# A helical minibinder against a ribonuclease P protein

The starting design was a 93-residue helical minibinder that rested its second and third helices against the ribonuclease P protein component of a Clostridiales bacterium.

Target sequence: MQKQYRLTGSRSFDYLYKRGAVYKNHILVLYVAKSKFSLPKVGFSVGKKVGGSVQRNRTKRRLREAFRRELEHIAVGYNYVIVARSGSAERSYDEMREAMISLLKQAGKYALSSEE

Starting binder sequence: GVDLEKVEKMMEELIKKYQKVMAAGGKDEKLIEDFYKAADEIQYELAADPKMQEIFARMVLKVELLPDISPEEFEQEVKETIEKMKKHIAENQ

Co-folded model of the target and the binder:
Amino acid sequence: MQKQYRLTGSRSFDYLYKRGAVYKNHILVLYVAKSKFSLPKVGFSVGKKVGGSVQRNRTKRRLREAFRRELEHIAVGYNYVIVARSGSAERSYDEMREAMISLLKQAGKYALSSEE
Amino acid sequence: GVDLEKVEKMMEELIKKYQKVMAAGGKDEKLIEDFYKAADEIQYELAADPKMQEIFARMVLKVELLPDISPEEFEQEVKETIEKMKKHIAENQ
């Protein structure tokens, strides 16, 4: 039986993994689902297949920075999880950012111009 | 419609809650919960205007994605957000 405090304070992405729309390329995977009444959230997952802890932390920071820099173009009202695939550690920051943009475009969640 | 005067007061309270979170070192779970609860209440208050909800949600996401944002920087983000909401109202009268 799960403890109540975890359910009320959890930032669980289980729903997104089970029910979200999924988009993939050879660098990243994107999960997307509509957020409801709560503010939207974004998560970054970097597994052991990407590399050691230093490489994984660097990859996570790069994904977070890329998402932040593109935020004005990204649709709000959705929860996102971005998962790094094994080859992502060997990519440049710009390659990672472009891979992220490509998936967001495939999902229909990326606009070239923001509202004024 | 949206009662912007009420929303502005709620955002002033949100700034105070952020100040308490940072004064406690950024790790007090109860203070963090109070902050996000207040932010969700603002989002609910904006429900009549999806564009205002978008404006506010973008600010909250921006703050969440930055590793360290001072109370003074957060206050500036709130002020800019309110100005965007005011501009939106003026353009849609």

Binder helix 2 lay along the target's Ser38 and Leu39 and reached its Arg11. Helix 3 covered the target's Leu39, Pro40, Leu71 and Val76, and set binder Leu65 among target Val42, Phe44, Arg64, Phe67 and Arg68. All structures and effects on binding described here came from computational prediction, not measurement.

## Helix 3 and the binder's loops

The first trial, Lys27Ser/Leu66Ser, changed two loop residues. Lys27 had no lasting contact, while Leu66 leaned on target Arg68. Predicted affinity increased, and the pair became the incumbent, the design to beat. The binder shifted, with Ser66 only grazing Arg68 and Ser27 still free, so the contacts did not explain the gain.

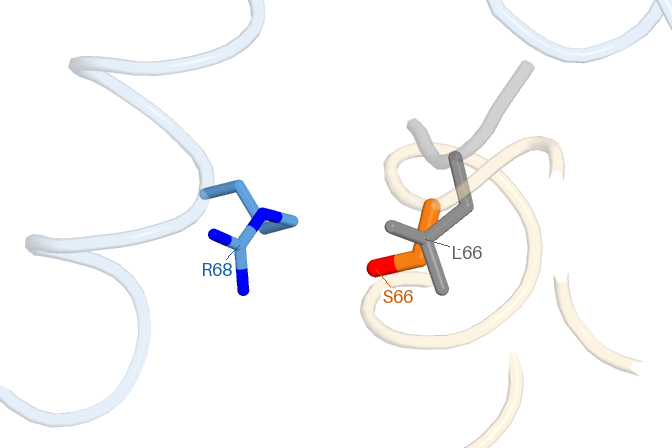
Leu66Ser beside target Arg68, with the old side chain gray, the new one orange and target residues blue. Here and below, any dashes link polar atoms that lie close in one sampled model; the text follows the consensus of the predictions, so the two can differ.

Leu61Phe enlarged a helix 3 residue that touched target Pro40 and Leu71. Predicted binding was essentially unchanged, and the incumbent stayed. In an altered pose, the ring also reached target Lys41 and Val42. There was apparently room for more bulk, but no reward for it.

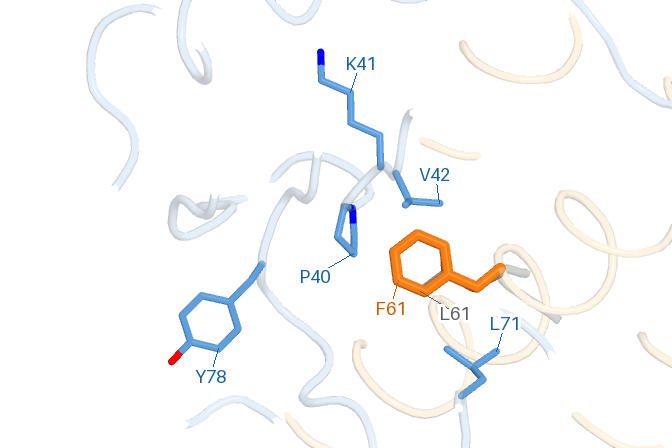
Leu61Phe with target Pro40, Lys41, Val42 and Leu71.

## Helix 2 and the target's Phe37–Pro40 loop

Gln43Tyr replaced a helix 2 residue that touched only target Leu39. The swap was computed to be favorable and was carried forward. Tyrosine spread across target Phe37 through Pro40, and the binder resettled with its Met22 against target Tyr5, Arg6 and Leu7. A broad, rigid ring probably covered this loop better than a flexible polar chain.

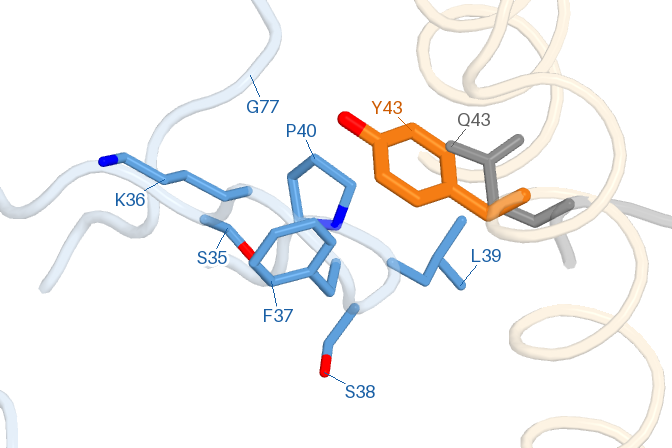
Gln43Tyr with the target loop from Ser35 to Pro40.

Tyr43Arg/Val60Ala exchanged that ring and trimmed a helix 3 valine resting on target Leu39. Predicted affinity decreased sharply. Arg43 hydrogen-bonded to the target's Phe37 backbone but missed Pro40, while Ala60 still touched Leu39. The binder moved, and its Tyr18 and Met22 lost contacts near the target's N-terminus. Thinner hydrophobic cover from either swap may have been responsible.

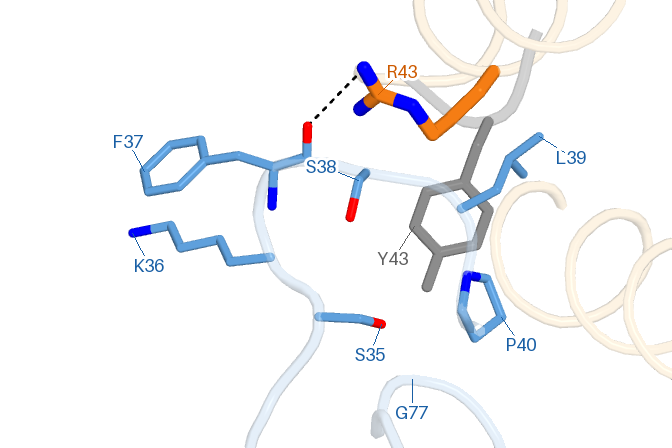
Tyr43Arg with target Phe37, Ser38, Leu39 and Pro40.

## The binder's 66–69 loop and the target's N-terminus

In Ser66Lys/Pro67Lys, both original residues brushed target Arg6 and Arg68, and the proline also grazed Tyr5. The predicted effect was strongly negative, and the complex could not be modelled reliably. Lysines beside arginines may have been repelled, and losing proline may have loosened the loop.

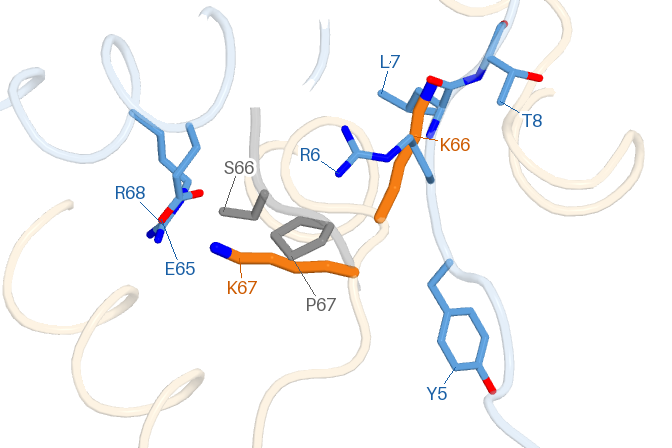
Ser66Lys/Pro67Lys laid onto the earlier pose, near target Tyr5, Arg6 and Arg68.

Asp40Gln/Asp68Tyr replaced two aspartates that hydrogen-bonded to the target's backbone, Asp40 from helix 2 to Leu39 and Asp68 to Tyr5. Predicted binding was greatly reduced, with no trustworthy placement of the binder. A short carboxylate accepts backbone hydrogen bonds well, and the larger replacements perhaps could not match its geometry.

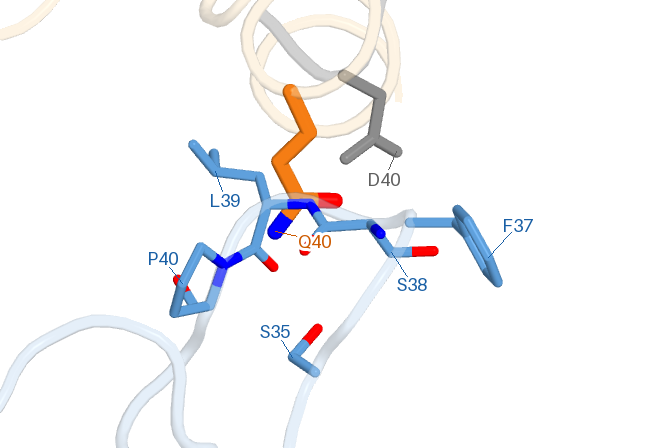
Asp40Gln laid onto the earlier pose, beside target Ser38 and Leu39.

Asp68Phe/Ile69Leu again altered Asp68, along with a neighbor whose backbone bonded to that of target Tyr5. The pair was predicted to be severely damaging and gave no dependable pose. Phenylalanine cannot make aspartate's side-chain bond, a plausible cause, although the leucine may have contributed.

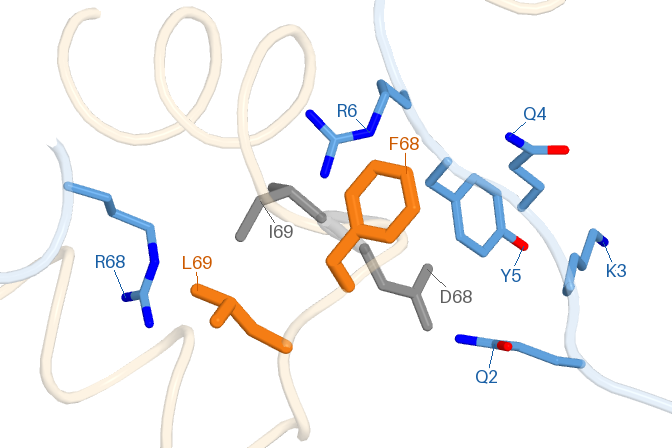
Asp68Phe/Ile69Leu laid onto the earlier pose, near target Gln4, Tyr5 and Arg6.

Tyr43Gln/Asp68Asn restored glutamine where the ring covered target Phe37 through Pro40, and neutralized the aspartate bonded to target Tyr5. Predicted affinity decreased. Gln43 touched only Leu39, Asn68 bonded to target Gln2 instead, and binder Tyr36 lost target Arg11 and Leu39. Undoing the tyrosine's gain could have sufficed, leaving asparagine's role uncertain.

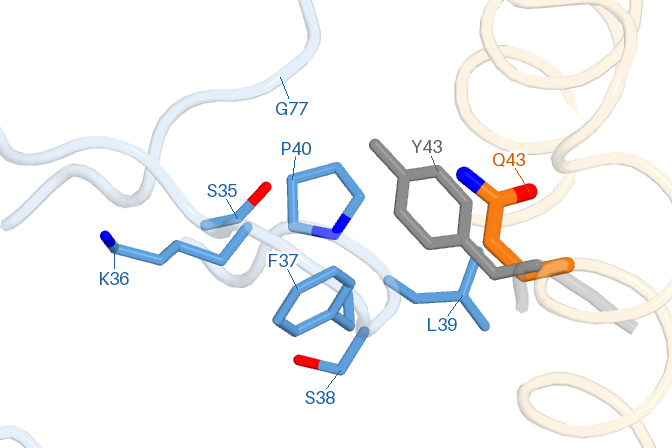
Tyr43Gln with target Phe37, Ser38, Leu39 and Pro40.

Met10Leu/Met22Lys lay in helix 1, where Met10 made no persistent contact and Met22 lay against target Tyr5, Arg6 and Leu7. It was computed to be highly unfavorable, and the binder's position became uncertain. Trading a hydrophobic contact for a positive charge near Arg6 seemed the likelier cause.

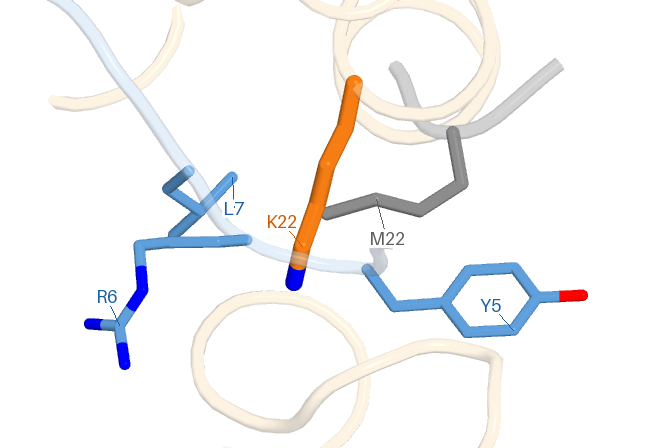
Met22Lys laid onto the earlier pose, beside target Tyr5, Arg6 and Leu7.

## Helix 3 and the target's hydrophobic patch

Glu64Asp/Leu65Phe shortened a glutamate salt-bridged to target Arg11 and enlarged the leucine nestled by target Val42, Phe44 and Phe67. The predicted effect was negative. In a shifted pose, Asp64 formed salt bridges with target Arg64 and Arg68, but Phe65 had no stable contact. The ring may not have fitted the leucine's niche, and the new charge pairs apparently did not compensate.

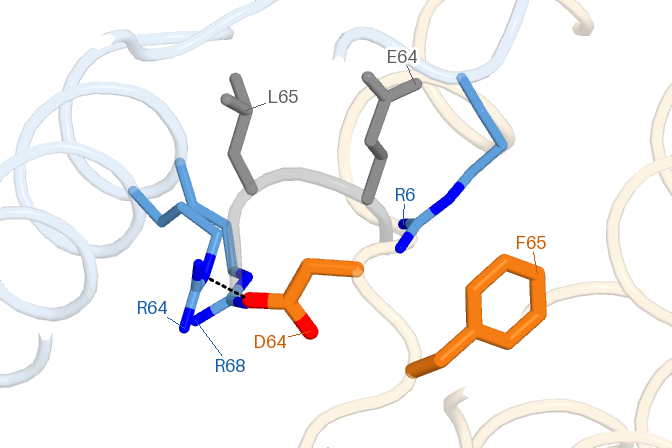
Glu64Asp/Leu65Phe near target Arg6, Arg64 and Arg68, with the old binder laid onto the new pose.

Ala57Tyr/Arg58Tyr came next. Ala57 sat against target Pro40, while Arg58 lay on target Val76 and hydrogen-bonded to the backbone of Leu71 and Ile74. Predicted affinity decreased steeply. Tyr57 touched Pro40 and Val76, and Tyr58 touched Leu71, Glu72 and Val76, but the hydrogen bonds were gone. Their loss, or crowding at position 57, probably outweighed the added packing.

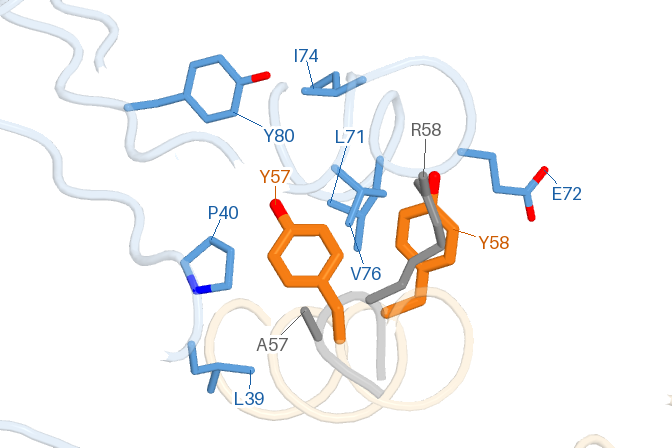
Ala57Tyr/Arg58Tyr with target Pro40, Leu71, Glu72, Ile74 and Val76.

## The rim and the backbone contacts

Gln53Tyr/Asp68Ile changed a helix 3 glutamine that skimmed target Lys36 and the aspartate bonded to target Tyr5. Predicted binding was much reduced, and no convincing complex emerged. Losing the aspartate's bond was again a reasonable suspect, though this swap was never tested alone.

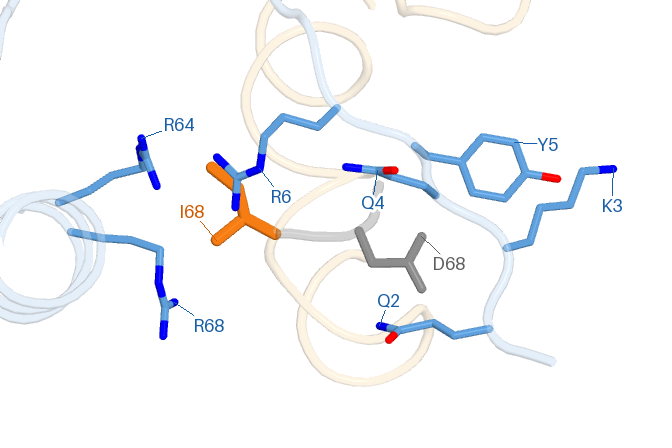
Asp68Ile laid onto the earlier pose, near target Gln2, Tyr5 and Arg6.

Ala23Glu/Tyr44Gln involved a helix 1 alanine with no regular partner and a helix 2 tyrosine that just reached target Phe37. The pair was predicted to be advantageous and became the incumbent. Gln44 hydrogen-bonded to the Phe37 backbone, while Glu23 stayed free. That bond may have helped, as might added negative charge near a basic target.

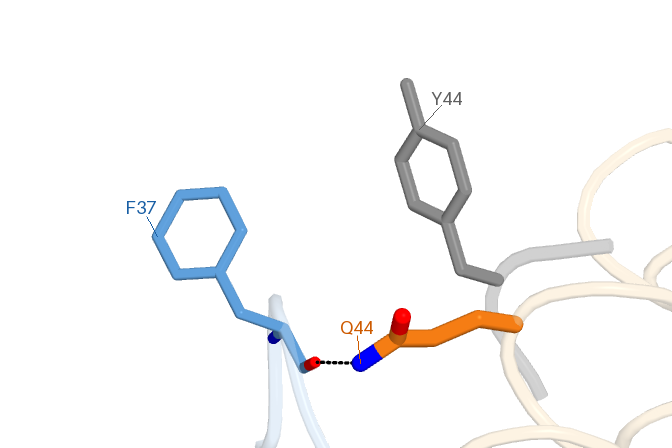
Tyr44Gln beside target Phe37.

Asp40Asn/Leu61Val altered the aspartate bonded to the target's Leu39 backbone and the leucine touching target Leu71. The predicted effect was strongly negative, leaving no credible pose. Asparagine is a weaker hydrogen-bond acceptor, and valine is shorter and less suited to helices, so either could have mattered.

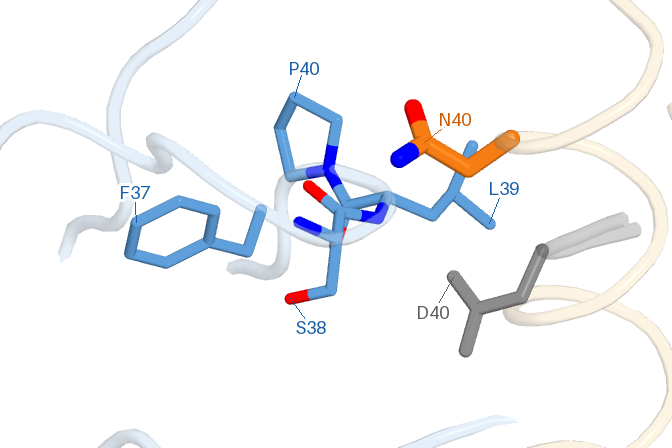
Asp40Asn laid onto the earlier pose, near target Phe37 through Pro40.

In Glu29Trp/Phe56Ile, the helix 2 glutamate had no consistent contact, whereas the helix 3 phenylalanine covered target Leu39. Predicted binding was reduced. The binder moved, with Trp29 meeting target Gln4 and Tyr5, Ile56 losing Leu39, and binder Tyr36 leaving target Leu7. The peripheral gain apparently did not repay the central losses.

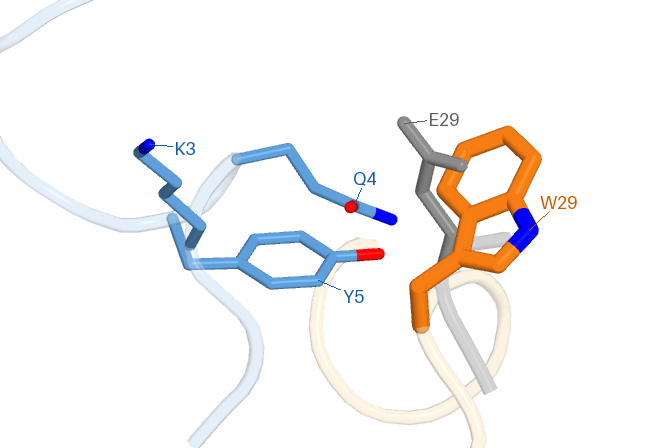
Glu29Trp with target Lys3, Gln4 and Tyr5.

Glu54Arg/Arg58Gly changed two residues lying on target Val76, including the arginine bonded to the target's Leu71 and Ile74 backbone. It was computed to be unfavorable. Arg54 kept the Val76 contact, but Gly58 scarcely reached Leu71. As with Tyr58, the missing hydrogen bonds offered an explanation, and glycine may also have weakened the helix.

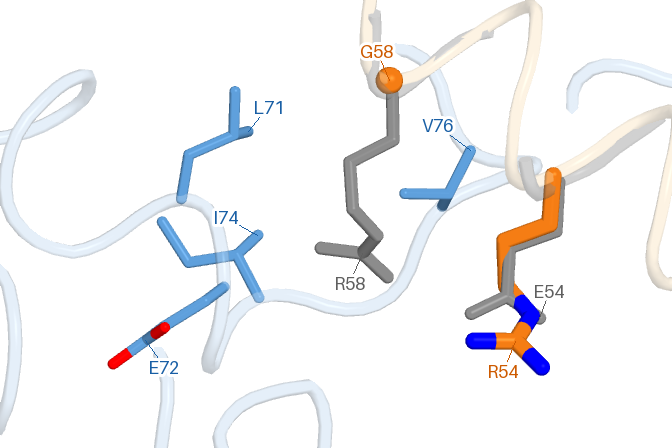
Glu54Arg/Arg58Gly with target Leu71, Glu72, Ile74 and Val76.

## What this target wants

The best design carried Ala23Glu/Lys27Ser/Gln43Tyr/Tyr44Gln/Leu66Ser. Its predicted binding was greatly improved over the start, and its interface was modelled with confidence.

Final binder sequence: GVDLEKVEKMMEELIKKYQKVMEAGGSDEKLIEDFYKAADEIYQELAADPKMQEIFARMVLKVELSPDISPEEFEQEVKETIEKMKKHIAENQ

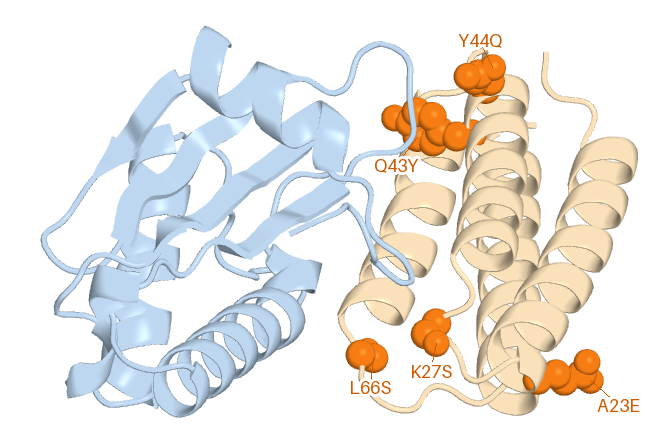
The final complex, with the target pale blue, the binder pale orange and side chains differing from the start as orange spheres.

The predictions favored hydrophobic cover around target Leu39 and Pro40, from binder Tyr43, Phe56, Val60 and the small Ala57. Only the tyrosine's benefit was isolated by a single swap. They also favored leucine at binder position 65, by target Val42, Phe44 and Phe67, and leucine or phenylalanine at 61, by target Leu71. In the final model, binder Tyr18, Ile32, Phe35 and Tyr36 surrounded target Leu7.

Exposed target backbone appeared to want polar partners: binder Asp40 for Leu39, Gln44 for Phe37, and Arg58 for Leu71 and Ile74. Every pair that replaced binder Asp68 also lowered predicted affinity, though its bond was not among the final model's main contacts. With the caution that paired swaps blurred the causes, the predictions argued against lysines near target Arg6 and Arg68, extra bulk at binder positions 57 and 65, and trading backbone hydrogen bonds for aromatic surface.